The starting design is a nanobody whose three binding loops (CDRs) lie against the helices and an exposed strand of a DJ-1/PfpI domain-containing protein from Oceanospirillales. All structures and outcomes here are computed predictions, judged at the interface, rather than measurements.

Target: MPCPGVLRHVKGSDGKPLVAGRKVTGFSNSEEEAVGLTNVVPFLVEDMLKDQGGQYSKGDDWSSYVLVDGLLITGQNPGSSEATAQALLNKLS

Starting design: QVQLQESGGGLVQAGGSLRLSCAASGTTDYIAVMGWYRQAPGKEREFVAAITRGGSTKYADSVKGRFTISRDNAKNTVYLQMNSLKPEDTAVYYCAVFYAYEGYYFYEPYWGQGTQVTVSS

Numbering is sequential along each chain. CDR1 (including binder positions 30–33) touches the target's N-terminus and the helix carrying target A85 and L88. CDR2 (including 52–58) follows that helix, and framework F47 meets its end. CDR3 (including 98–107) reaches the strand at target I73. Each trial alters the working design, the best so far.

## Trial 1

Problem: Binder Y30 touches target M1 and P2, and Y104 touches target P4 and L7. With Y30L + Y104L, does predicted binding stay the same?

Solution: Yes, roughly. L30 has no lasting contact, while L104 keeps target L7. Neither ring seems essential here, but the swaps are not kept.

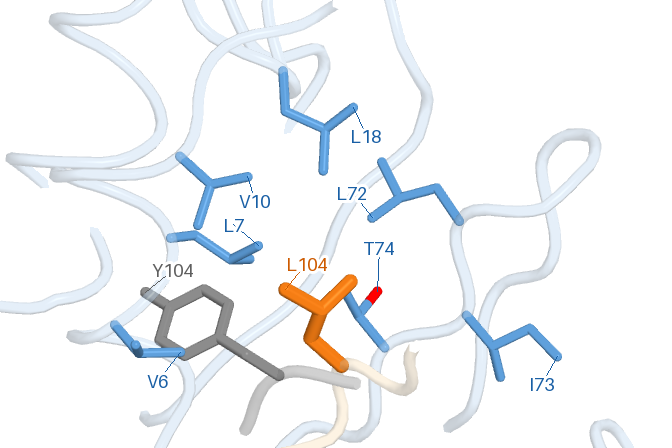
Y104L near target L7 and I73, with the old side chain gray, the new one orange and target residues blue. Throughout, dashed lines are the polar contacts of just the one model drawn; some don't hold up in repeat predictions, and the text doesn't count them.

## Trial 2

Problem: Binder G103 only grazes target T25, T74 and G75. Does G103S make a better or worse predicted binder?

Solution: A better one, and it becomes the working design. S103 rests against target T74 and the pose shifts. Binder E102 gains a backbone hydrogen bond to target G75, while Y104 takes over Y105's bond to target I73. Serine, less flexible than glycine, may favor this alignment along the strand.

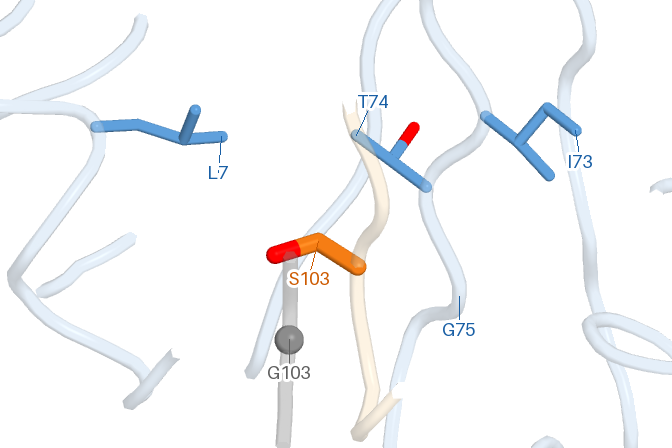
G103S near target T74 and G75, with the old binder overlaid on the new pose.

## Trial 3

Problem: Binder Y104 now pairs with the backbone of target I73 and touches L88. Which way, if any, does Y104H move predicted binding?

Solution: Downward. H104 lies against target P4 and L7, the I73 bond reverts to binder Y105, and E102 loses target G75. The more polar histidine probably suits the greasy spot by L88 less well.

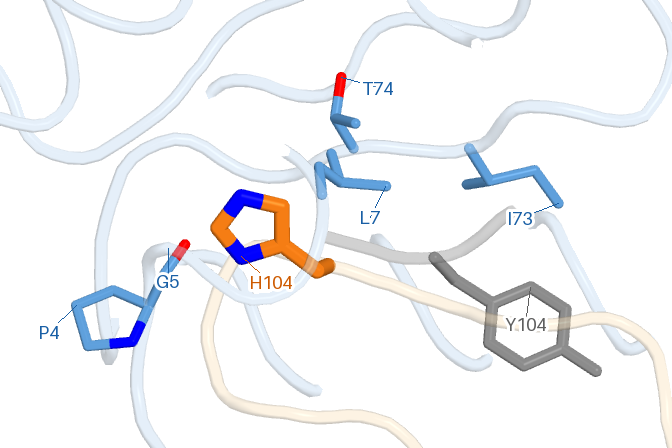
Y104H near target P4, L7 and I73, with the old binder overlaid on the new pose.

## Trial 4

Problem: Binder Y30 touches target M1. T52 hydrogen-bonds to target E82 and nestles against A85, Q86 and L89. Should Y30L + T52N leave predicted binding intact or change it?

Solution: Change it, much for the worse, leaving no reliable placement. Y30L was tolerated in trial 1, so suspicion falls on T52N: asparagine lacks threonine's compact pairing of hydroxyl and methyl.

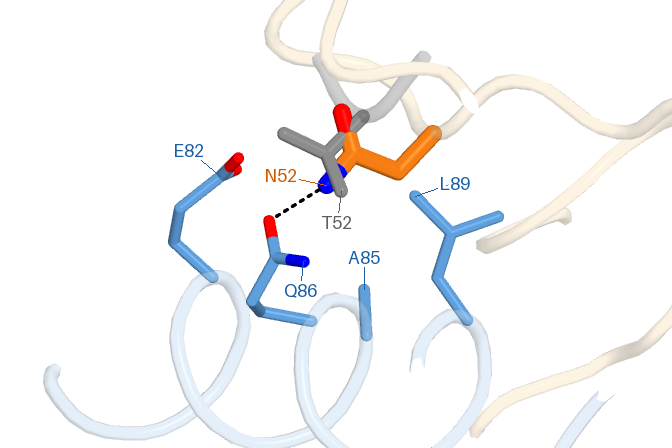
T52N beside target E82, A85, Q86 and L89.

## Trial 5

Problem: Binder Y30 leans on target M1. Is Y30F harmful or helpful to the modelled complex?

Solution: Neither, and it is not kept. F30 touches target M1 and P2, so the tyrosine hydroxyl appears dispensable.

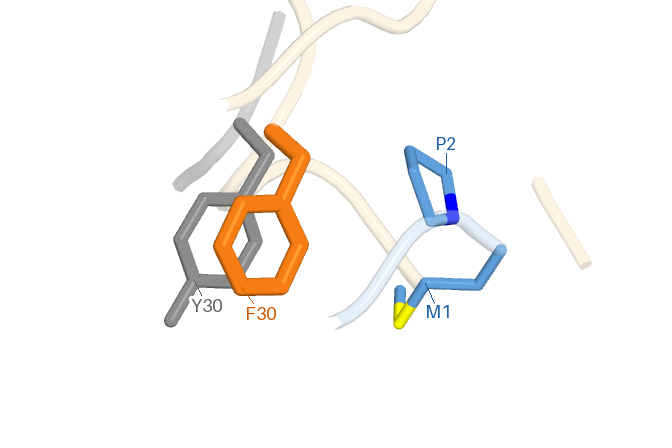
Y30F beside target M1 and P2.

## Trial 6

Problem: Binder Y105 covers target L18, L71 and L72. Is Y105S expected to increase affinity?

Solution: No, a decrease is expected. S105 bonds to the backbone of target I73 but leaves the leucines, and binder E102 loses target G75 and N77. A large side chain here probably both buries nonpolar surface and holds the loop's alignment.

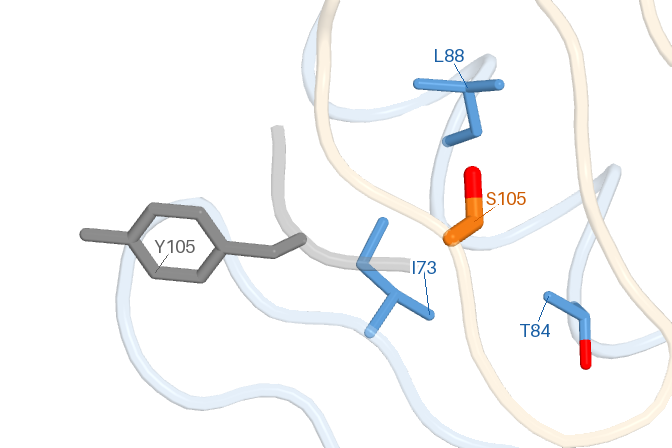
Y105S near target I73, T84 and L88, with the old binder overlaid on the new pose.

## Trial 7

Problem: Binder Y30 touches target M1, and V33 sits against target A85 and L88. Does predicted binding hold steady with Y30T + V33A?

Solution: No, it decreases. T30 finds no stable partner and A33 scarcely reaches target L88. Since position 30 has tolerated losing its contacts, lost nonpolar bulk at 33 is the likelier cause.

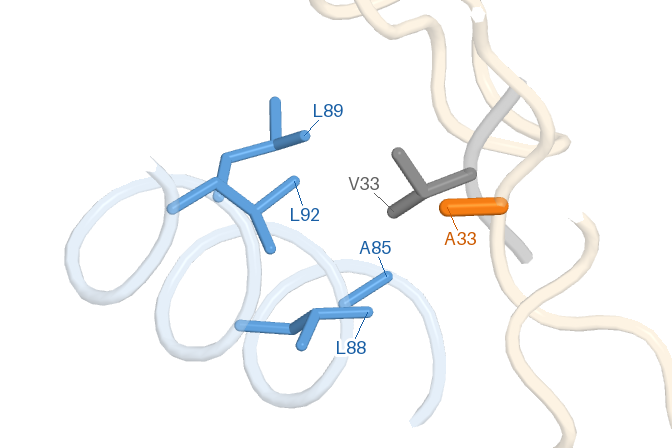
V33A facing target A85, L88, L89 and L92.

## Trial 8

Problem: Binder T52 bonds to target E82, while K58 lies over target L89 and bonds to the backbone of N90 and L92. Does T52W + K58R give a better or worse predicted binder?

Solution: A far worse one, with no trustworthy pose. Tryptophan may crowd the helix, and arginine may fit its end poorly despite keeping the charge. The effects cannot be separated.

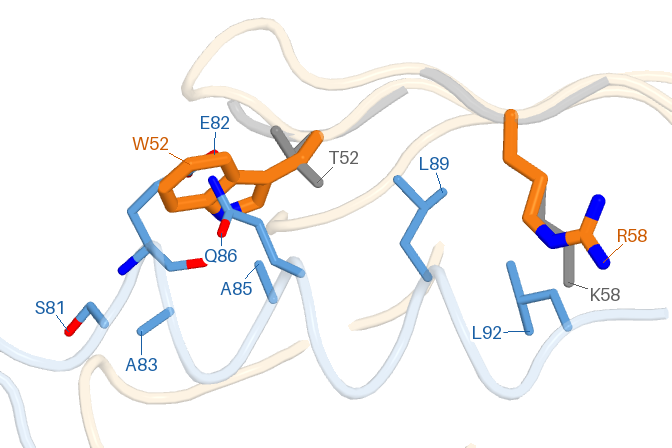
T52W + K58R near target E82, Q86, L89 and L92, with the variant overlaid on the earlier pose.

## Trial 9

Problem: Binder V33 contacts target A85 and L88, and S56 hydrogen-bonds to target Q86. In what direction, if any, does V33I + S56I move predicted binding?

Solution: Upward, and both swaps join the working design. I33 extends to target L89, while I56 trades the hydrogen bond for packing against Q86 and L89. Fuller nonpolar coverage of the helix plausibly explains the gain, though either swap could be responsible.

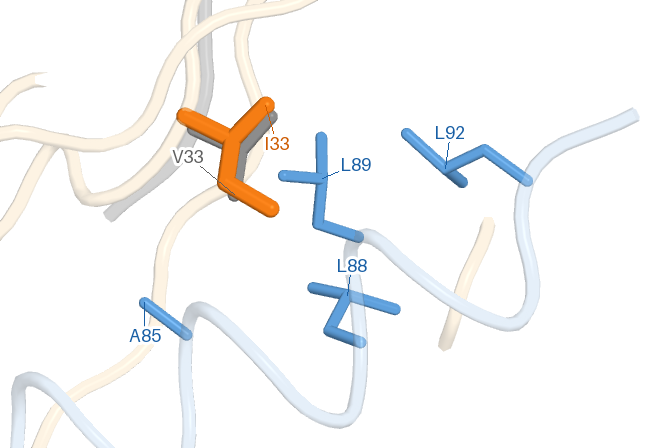
V33I facing target A85, L88, L89 and L92.

## Trial 10

Problem: Binder G54's backbone bonds to target E82, and Y104 contacts target I73 and L88. Does G54E + Y104N preserve predicted binding or alter it?

Solution: It alters it, sharply for the worse. E54 puts a negative charge beside target E82, and binder T52 loses its bond there. N104 gives up the I73 bond and L88 contact. Repulsion and lost nonpolar packing may both contribute.

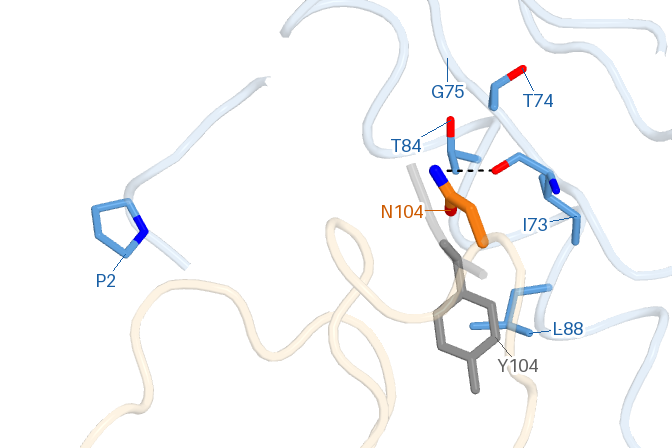
Y104N near target I73, T74, T84 and L88.

## Trial 11

Problem: Binder R53 brushes target E82, which G54 binds through its backbone. Does R53Y + G54N help or harm the modelled complex?

Solution: It harms it greatly. Y53 makes no consistent contact and N54 loses the bond. The pose shifts, with binder T52 and I56 leaving target Q86. This turn may need glycine's flexibility, arginine's charge, or both.

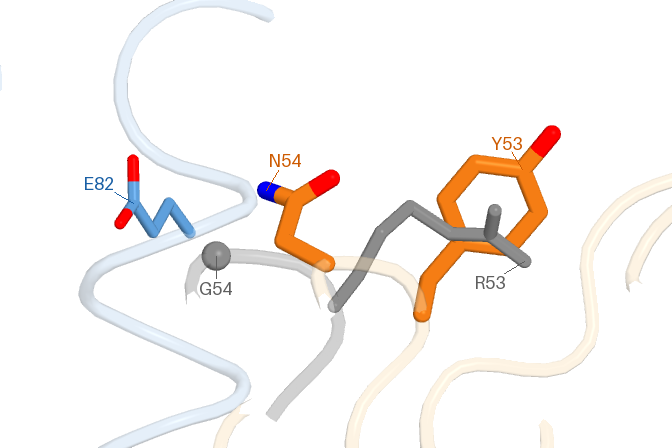
R53Y + G54N near target E82.

## Trial 12

Problem: Binder R53 lies at the fringe of target E82, and F98 rests against target L88 and L92. Is affinity expected to rise with R53S + F98L?

Solution: No, a large drop is expected. Yet S53 still grazes target E82, L98 touches both leucines, and only binder E102's contact with target N77 disappears. The contacts do not explain so large a loss.

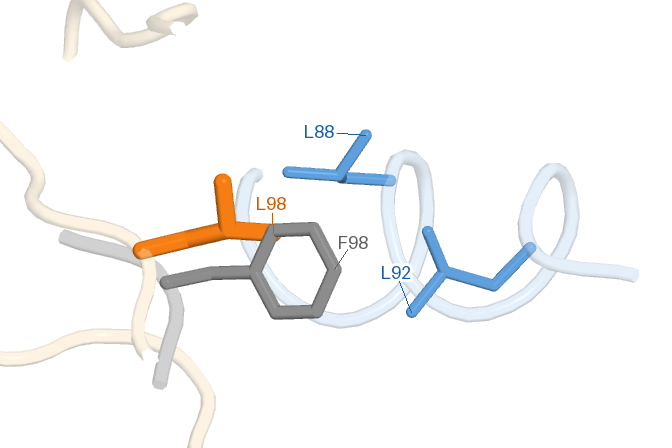
F98L beside target L88 and L92.

## Trial 13

Problem: Binder K58 bonds to the backbone of target N90 and L92. S103 touches target P4 and bonds to the backbone of G75. Is predicted binding unchanged by K58W + S103W?

Solution: No, it falls steeply, and no dependable pose emerges. Tryptophan cannot mimic lysine's charged tip at the helix end and may be too bulky at 103. Either could suffice.

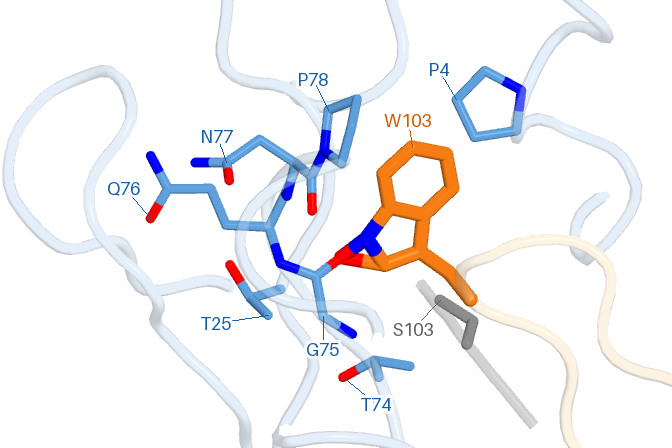
S103W near target P4, T74, G75 and N77.

## Trial 14

Problem: Binder Y101 contacts target P78 and S81, and Y107 contacts target L71. Is the predicted binder better or worse with Y101L + Y107I?

Solution: Much worse. L101 touches target P2 instead, and I107 hardly reaches L71. The smaller side chains probably cannot span what the rings cover, though neither swap is tested alone.

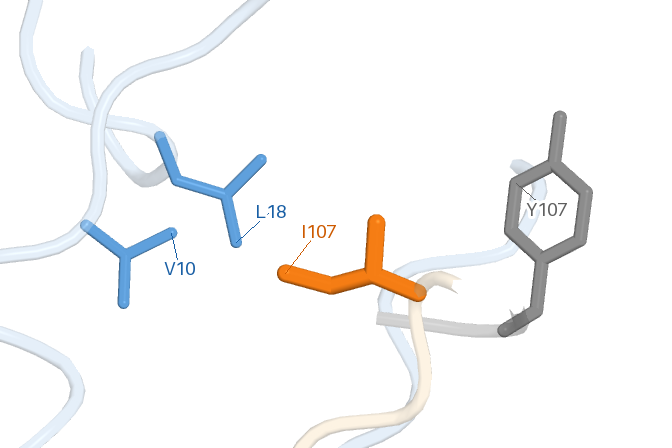
Y107I near target V10 and L18, with the old binder overlaid on the new pose.

## Trial 15

Problem: Binder A32 skims target A85. E102 touches target P4, N77 and P78, and its backbone bonds to G75 and T84. Where does A32W + E102K take predicted binding?

Solution: Far downward. W32 gains contact with target A85, but K102 holds no lasting contact. Lysine may suit this site poorly, or the tryptophan may displace CDR3.

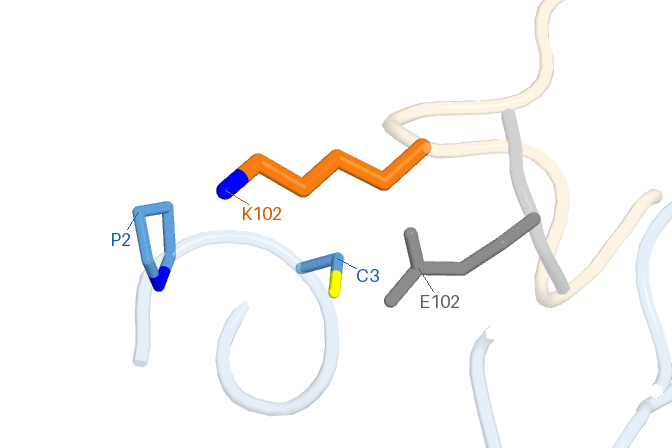
E102K near target P2 and C3, with the old binder overlaid on the new pose.

## Trial 16

Problem: Binder E102 sits among target P4, G75, N77 and P78, while Y104 contacts target I73 and L88. Should E102L + Y104V leave predicted binding as it is or change it?

Solution: Change it, for the better, and both swaps are kept. L102 retains the bond to target G75, adds a backbone bond to P2, and extends its packing to C3, S80 and S81. V104 preserves the tyrosine's contacts. Leucine probably suits this proline-lined site by avoiding a buried charge, and valine favors strand geometry, but their shares are unknown.

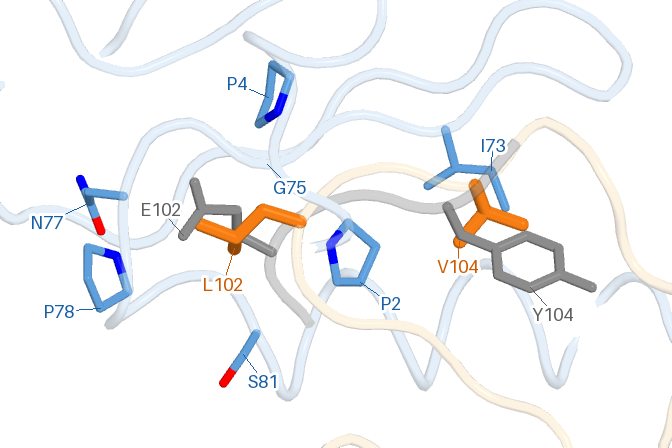
E102L + Y104V among target P2, P4, I73, G75, N77 and P78.

## Trial 17

Problem: Binder I33 covers target A85, L88, L89 and L92. S103 touches target P4 and bonds to the backbone of P2 and C3. Is I33A + S103G helpful or harmful to the modelled complex?

Solution: Very harmful. A33 only just reaches target L88, G103 bonds to target G75 instead, and the pose shifts. Lost packing and a looser loop may both matter, consistent with trials 7 and 2.

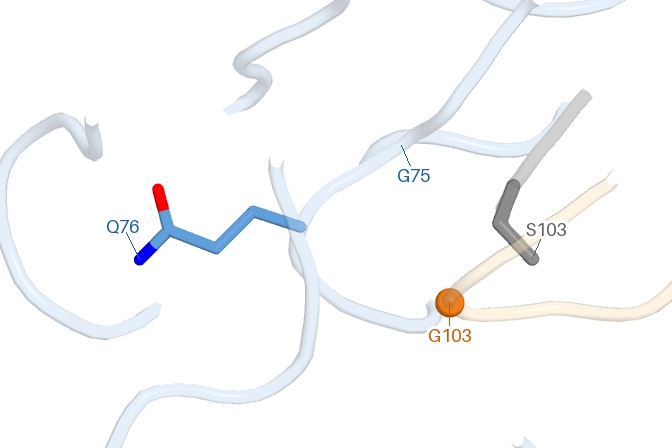
S103G near target G75 and Q76, with the old binder overlaid on the new pose.

## The final design

The best design comes from trial 16 and carries V33I + S56I + E102L + G103S + Y104V. It is predicted to bind far better than the start, with a confidently modelled interface.

Final design: QVQLQESGGGLVQAGGSLRLSCAASGTTDYIAIMGWYRQAPGKEREFVAAITRGGITKYADSVKGRFTISRDNAKNTVYLQMNSLKPEDTAVYYCAVFYAYLSVYFYEPYWGQGTQVTVSS

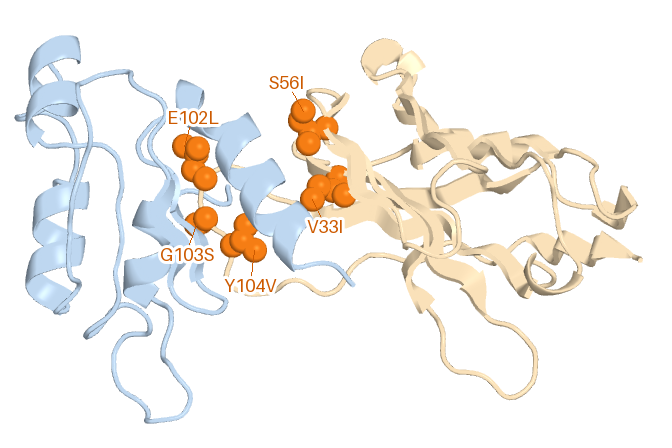
The final complex, with the target pale blue, the binder pale orange and side chains differing from the start as orange spheres.

Along the target helix, the predictions favor nonpolar coverage of A85, L88, L89 and L92, supplied by binder I33, F47 and F98, with I56 beside target Q86. They favor keeping binder T52 and G54 bonded to target E82, R53 nearby, and K58 at the helix end.

At the target's strand and N-terminus, they favor a CDR3 held by backbone bonds: leucine at binder position 102, serine at 103 and a nonpolar residue such as valine at 104, flanked by tyrosines at 101, 105 and 107. Binder position 30 appears forgiving.

The predictions disfavor histidine at binder position 104, serine at 105 and glycine at 103. On the less certain evidence of paired swaps, they also argue against alanine at 33, negative charge at 54, lysine at 102, asparagine at 104, and tryptophan at 32, 52, 58 or 103.